User: How can a nanobody grip a site where exposed leucine and valine side chains lie among polar groups, spread over helices and loops? The target is a (2Fe-2S) ferredoxin domain-containing protein from a Candidatus Woesearchaeota archaeon.

Target sequence: MQQISTKPLKHILVCTNERPHGKECCSNVQGYEIFRELKDWVKANGLASSVWVTRTGCLGFCNNVGATVVIYPGQLWLREVKKDEIEKIKSLVLESVKQTL

Starting nanobody: QVQLQQSGGGLVQAGGSLRLSCAASGRSISTEVVGWFRQAPGKEREFVGGILVRIGLTTYADSVRGRFTISRDDAKATVYLQMNSLKPEDTAVYYCATRKLLNRRVEPSAYPIWGQGTQVTVSS

Co-folded model of the target and the binder:
Amino acid sequence: MQQISTKPLKHILVCTNERPHGKECCSNVQGYEIFRELKDWVKANGLASSVWVTRTGCLGFCNNVGATVVIYPGQLWLREVKKDEIEKIKSLVLESVKQTL
Amino acid sequence: QVQLQQSGGGLVQAGGSLRLSCAASGRSISTEVVGWFRQAPGKEREFVGGILVRIGLTTYADSVRGRFTISRDDAKATVYLQMNSLKPEDTAVYYCATRKLLNRRVEPSAYPIWGQGTQVTVSS
């Protein structure tokens, strides 16, 4: 195995976990839609080489209110994230990018 | 590769304004960070402000915040430093420099490509 030396400036992890009927999972609360919008946003703004967006399985906080999102570095764990809060996540990421200018 | 050509600068009275230009040649700077630095005689080079060119995101040193503005013209592959309300303390050689965003270090040594520098002199 070989070590990858390239690292992102920010890594956004979005839970898109799926579970059997009736169980709480991030796929039931728009986890994939949140992932897709953030992914498309970083591509559209030329950030994809520096800001990575990854869909994940369960991050341990699946619920019926909203998705779980984690942002590294800094280990910002967000639960109950709704689709209309995506712009707030974008703003948090841009503030972090600004600090590296 | 990318080369940075600076223009503008000169002598101005305190309270005056100047606009510095930093034009890229060889390729687009739209995916890069452009930093502005200045160096007064006998002092170390200090950060003035920076821009992530593609999206226009800017930051400024506290000493110039509210007085200096960084902007861009994508068609000309040029970044500008608008300096307003100039003070004698702003007298320095001003440099633009560029680096990739992924190179998250902010000190002058983190910038591989520099403009030639331009003198700004603010008389009282």

Reply: It has to cover the nonpolar surface without leaving polar groups buried and unpaired. The structures and outcomes here are computed, not measured, and may be mistaken. Numbering is sequential along each chain, not an antibody scheme. Every mutation is in the binder, and each mutant is compared with the working design, the best so far.

User: What about leucine 57 to glutamate with arginine 99 to threonine? Leu57 rests on target Val97, Lys98 and Leu101, and Arg99 hydrogen-bonds to the target's Thr100 backbone.

Reply: Predicted affinity decreases sharply, and no reliable binding pose emerges. A charge against nonpolar surface and a lost hydrogen bond could both contribute.

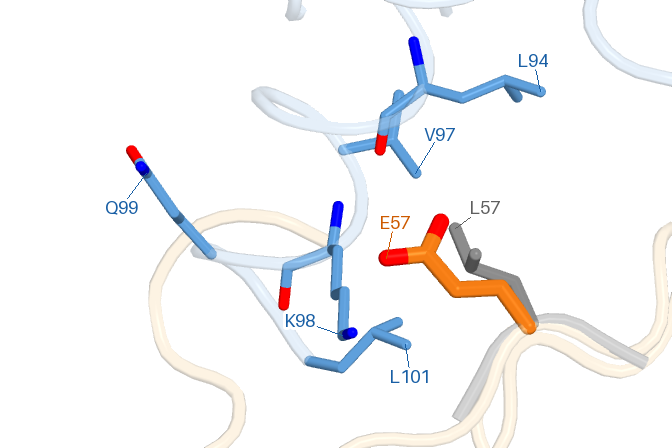
Leucine 57 (gray) to glutamate (orange), overlaid on the earlier pose, with target Val97, Lys98 and Leu101 (blue). Throughout, dashed lines are the polar contacts of just the one model drawn; only those that persist from model to model count as bonds in the text.

User: And leucine 101 to isoleucine with leucine 102 to phenylalanine? The first touches target Leu9, Ser50 and Val97, the second target Pro8.

Reply: The mutant scores about level, so the working design stays. Ile101 only grazes the target, while Phe102 meets target Ser49 and binder Leu57 gains target Leu94, perhaps compensating.

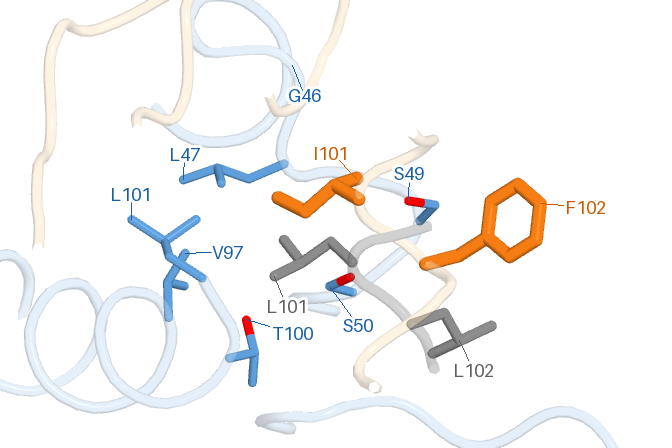
Leucine 101 to isoleucine and leucine 102 to phenylalanine, near target Ser49, Ser50 and Val97.

User: Leucine 52 to glutamine and valine 106 to glutamate? They contact target Leu101 and Thr100, respectively.

Reply: The pair is predicted to weaken binding greatly, leaving no dependable pose. Polar replacements probably cost more to strip of water.

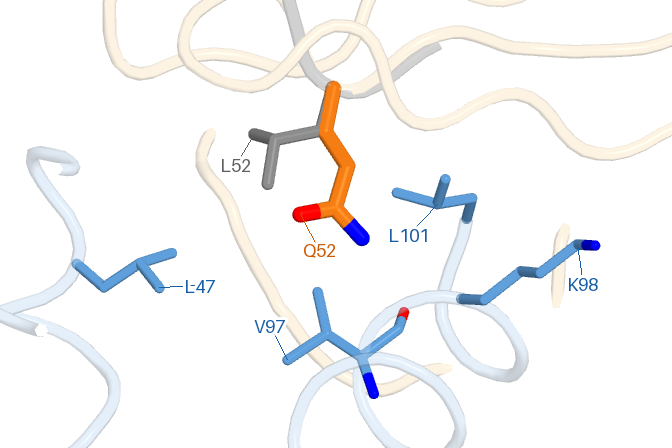
Leucine 52 to glutamine, overlaid on the earlier pose near target Leu47 and Leu101.

User: Isoleucine 55 to serine and threonine 59 to tyrosine? Ile55 meets target Asn45, and Thr59 meets target Lys98 and Leu101.

Reply: This scores far below the working design, with its placement uncertain. Serine may give up packing, or tyrosine may crowd the interface.

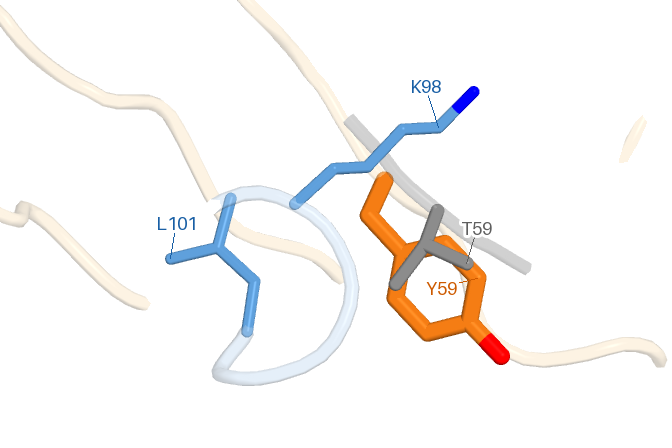
Threonine 59 to tyrosine, beside target Lys98 and Leu101.

User: How about arginine 54 to lysine and lysine 100 to serine? Arg54 lies against target Asn45 and Gly46, while Lys100 has no steady partner.

Reply: Predicted affinity is essentially unchanged, and neither is kept. Lys54 makes the same contacts, suggesting either long, positive side chain serves.

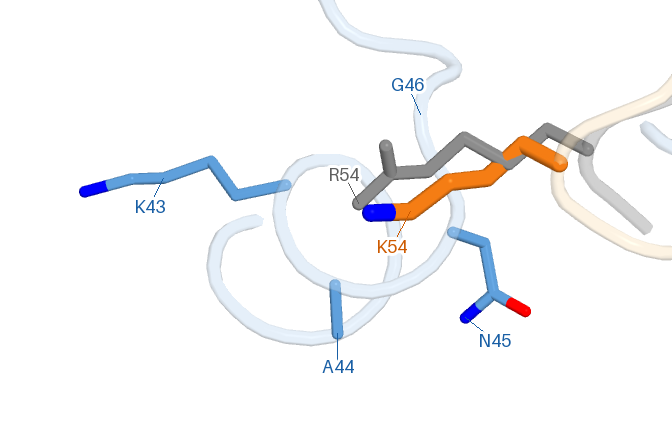
Arginine 54 to lysine, beside target Asn45 and Gly46.

User: Leucine 52 to valine and leucine 102 to tyrosine? These touch target Leu101 and Pro8, respectively.

Reply: The mutant is predicted to bind worse. Val52 reaches target Val97 and Leu101, but Tyr102 only skims the surface, and binder Arg54, Leu57 and Thr59 each lose a contact. Their loop, CDR2, may sit less snugly.

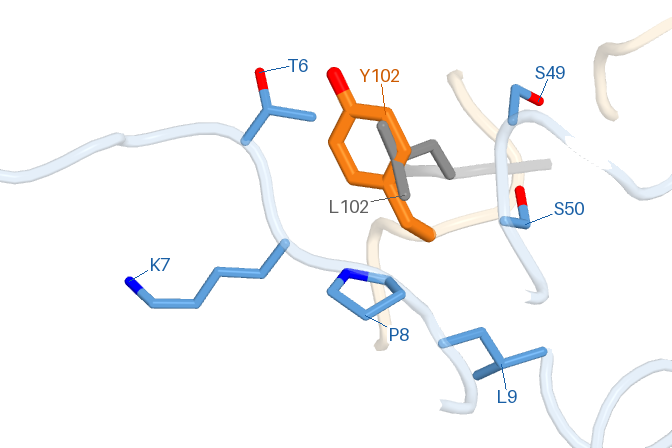
Leucine 102 to tyrosine, near target Pro8, Ser49 and Ser50.

User: Leucine 52 to proline and leucine 57 to lysine? Both touch target Leu101, and Leu57 also covers target Val97 and Lys98.

Reply: Predicted affinity decreases steeply, without a credible pose. Proline could distort the backbone, and lysine brings charge to a nonpolar patch.

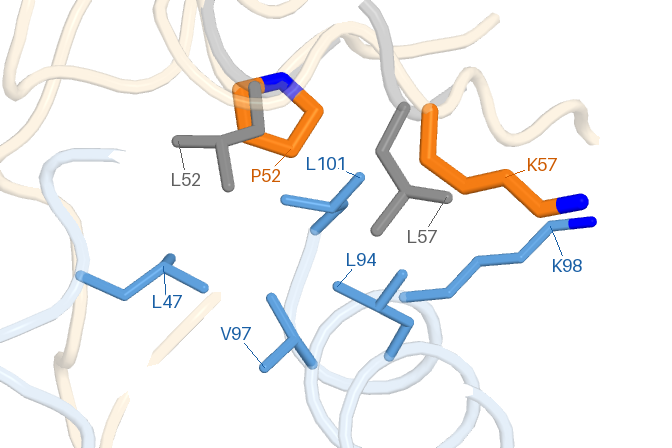
Leucine 52 to proline and leucine 57 to lysine, overlaid on the earlier pose near target Val97, Lys98 and Leu101.

User: Leucine 101 to phenylalanine and valine 106 to isoleucine? The leucine contacts target Leu9, Ser50 and Val97, the valine target Thr100.

Reply: Together they are predicted to strengthen binding, and this becomes the working design. Phe101 lies against target Leu47, Ser50 and Val97, and Ile106 retains target Thr100, though binder Thr59 loses target Lys98. The larger side chains may fill space better, but their contributions aren't separated.

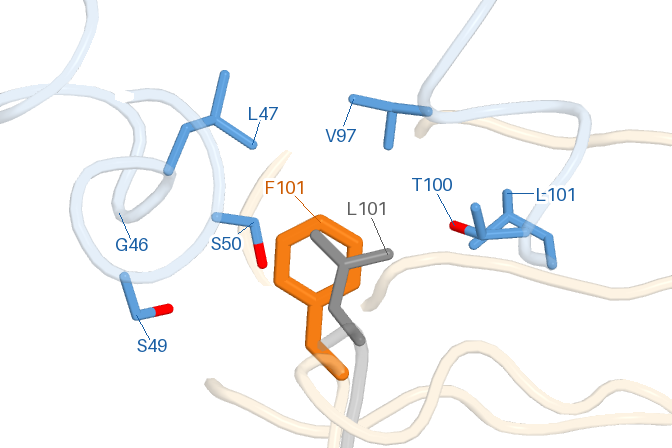
Leucine 101 to phenylalanine, among target Leu47, Ser50 and Val97.

User: Arginine 104 to glycine and tyrosine 111 to arginine? Arg104 now hydrogen-bonds to the target's Lys7 backbone and touches its Leu9 and Thr100. Tyr111 brushes target Leu101.

Reply: This is predicted to bind much worse, with no settled pose. Glycine removes a side chain bridging two target segments, a plausible cause, although Arg111 may also hurt.

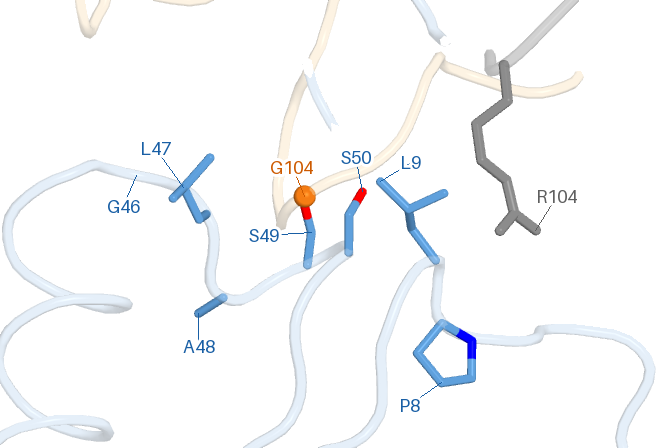
Arginine 104 to glycine, overlaid on the earlier pose near target Pro8 and Leu9.

User: Isoleucine 55 to valine and leucine 57 to serine? Ile55 meets target Asn45, and Leu57 covers target Val97 and Lys98.

Reply: The mutant scores far below the working design. Val55 touches target Asn45 and Leu47, but Ser57 hardly reaches the target, so lost leucine packing is the likelier cause.

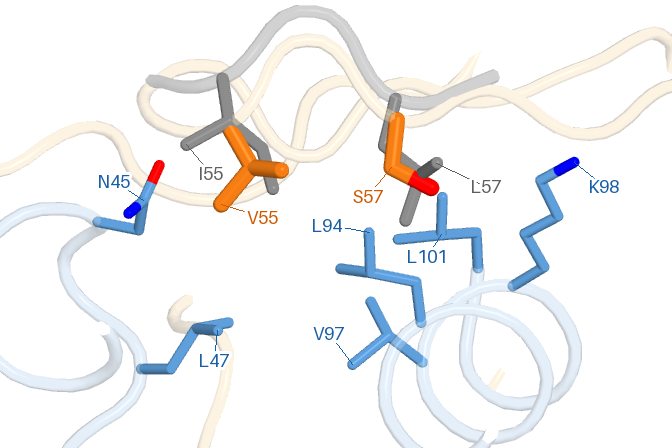
Isoleucine 55 to valine and leucine 57 to serine, near target Asn45, Val97 and Lys98.

User: What about isoleucine 55 to valine, again by target Asn45, with phenylalanine 101 to leucine? The ring contacts target Leu47, Ser50 and Val97.

Reply: Predicted affinity decreases, despite added contacts, including a hydrogen bond from binder Glu32 to target Ser49. Binder Leu101 trades target Leu47 for Leu9, and binder Arg104 loses target Thr100. That fits a preference for phenylalanine, though Val55 clouds the comparison.

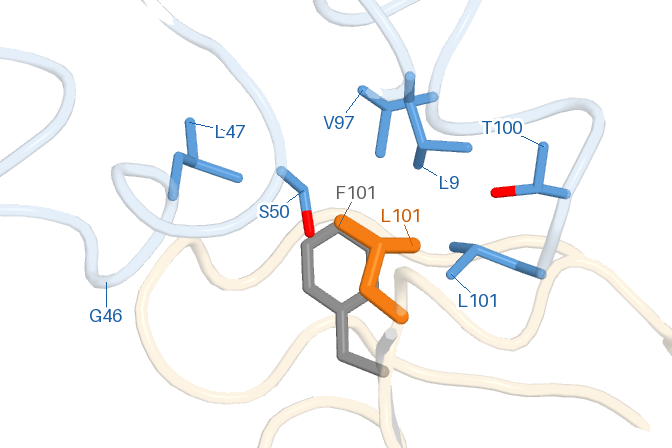
Phenylalanine 101 to leucine, among target Leu9, Leu47, Ser50 and Val97.

User: Leucine 52 to phenylalanine and leucine 102 to histidine? Leu52 touches target Leu101, while Leu102 now grazes target Ser49 and Ser50.

Reply: Predicted affinity increases, and both carry forward. Phe52 spans target Leu47 and Leu101, while His102 stays peripheral. Bridging two leucines may explain the gain, although neither mutation appears alone.

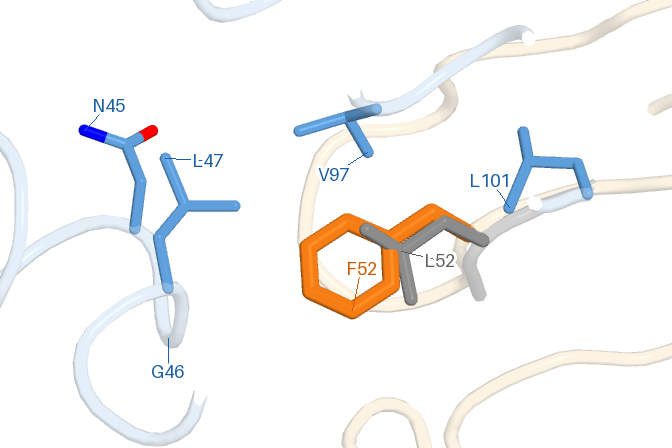
Leucine 52 to phenylalanine, beside target Leu47 and Leu101.

User: Leucine 57 to phenylalanine and tyrosine 111 to glutamate? Leu57 sits on target Leu94, Val97 and Lys98, and Tyr111 brushes target Leu101.

Reply: These are predicted to weaken binding severely, and no trustworthy pose remains. The ring may be too bulky against the helix, or the new charge may be unfavorable.

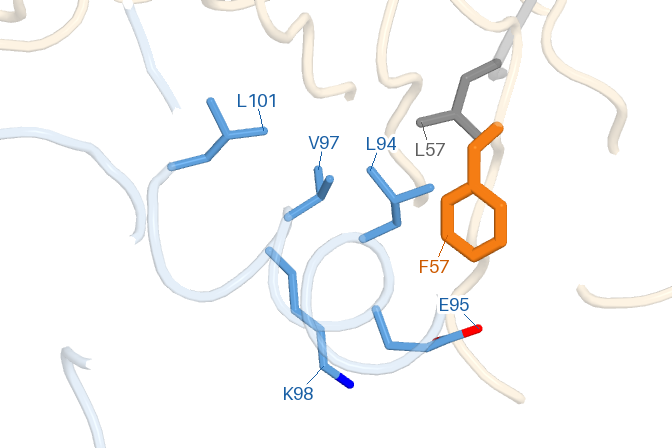
Leucine 57 to phenylalanine, overlaid on the earlier pose near target Leu94, Val97 and Lys98.

User: Threonine 31 to aspartate and threonine 59 to serine? Thr31 has no lasting contact, and Thr59 touches target Leu101.

Reply: This mutant scores above the working design and replaces it. Ser59 touches target Lys98 and Leu101 and hydrogen-bonds to that lysine's backbone, perhaps because losing a methyl frees the hydroxyl to approach. Asp31 has no steady partner, so contacts can't explain any part it plays.

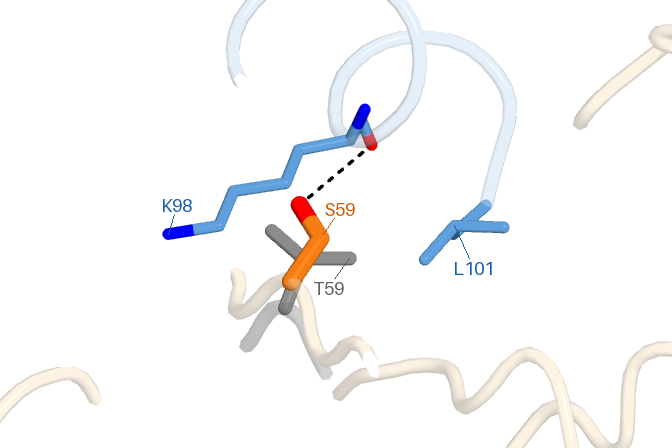
Threonine 59 to serine, beside target Lys98 and Leu101.

User: Phenylalanine 101 to tyrosine and arginine 104 to lysine? Phe101 contacts target Leu47, Ser50 and Val97, while Arg104 links the target's Lys7 backbone, Leu9 and Thr100.

Reply: It is predicted to bind worse. Tyr101 keeps the packing and hydrogen-bonds to target Ser50, but Lys104 merely grazes target Thr100, and binder Asn103 takes over the backbone bond. Losing arginine's reach or burying a hydroxyl may outweigh the new bonds.

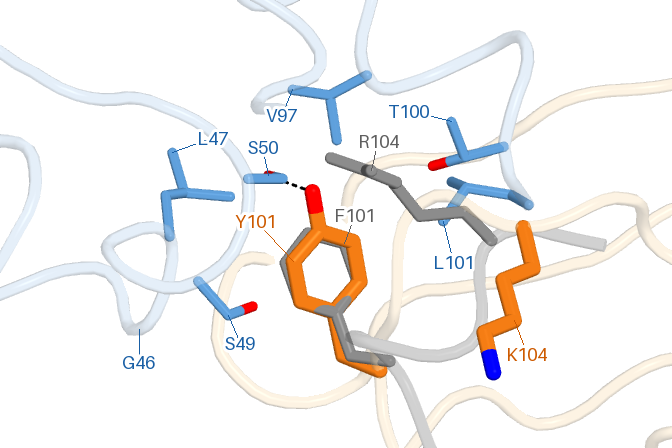
Phenylalanine 101 to tyrosine and arginine 104 to lysine, with target Leu47, Ser50 and Thr100.

User: Leucine 57 to glycine and serine 59 to valine? Leu57 covers target Leu94, Val97, Lys98 and Leu101, and Ser59 bonds to the target's Lys98 backbone.

Reply: Predicted affinity decreases greatly, with no convincing pose. Glycine has no side chain to pack and valine no hydroxyl, so both probably cost something.

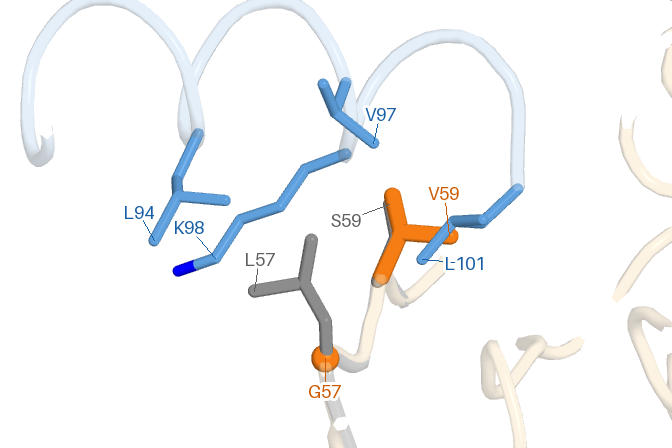
Leucine 57 to glycine and serine 59 to valine, overlaid on the earlier pose near target Leu94, Val97 and Lys98.

User: Which design is best overall?

Reply: The one carrying Asp31, Phe52, Ser59, Phe101, His102 and Ile106: QVQLQQSGGGLVQAGGSLRLSCAASGRSISDEVVGWFRQAPGKEREFVGGIFVRIGLTSYADSVRGRFTISRDDAKATVYLQMNSLKPEDTAVYYCATRKFHNRRIEPSAYPIWGQGTQVTVSS

It scores far above the start, and its interface is confidently predicted.

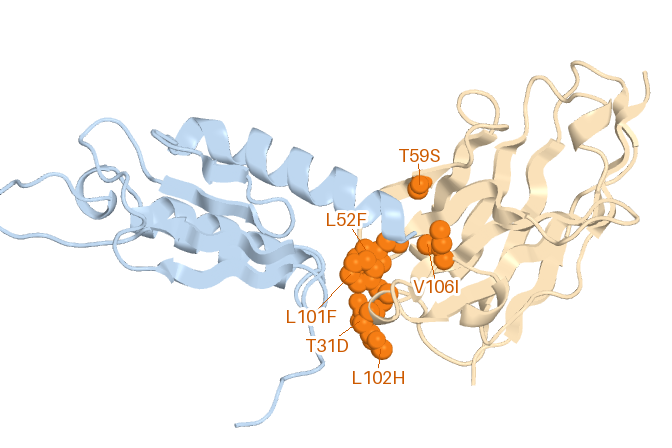
The final complex, with the target pale blue, the binder pale orange and the changed side chains as orange spheres.

User: What does this target want from a binder?

Reply: The predictions favor fitted nonpolar cover over target Leu47, Leu94, Val97 and Leu101. The binder supplies phenylalanines at 52 and 101 and leucine at 57, supported by its Val33 and Phe47, with Ile55 on target Asn45 and Ile106 on target Thr100. They also favor hydrogen bonds to the target's backbone, from a small serine at 59 and long arginines at 99 and 104. Binder position 54 accepts arginine or lysine.

They disfavor replacing Leu57, putting glutamine or proline at 52, enlarging 59, shortening Arg104 or adding negative charge at 106. Each caution is an inference, because the mutations all come in pairs.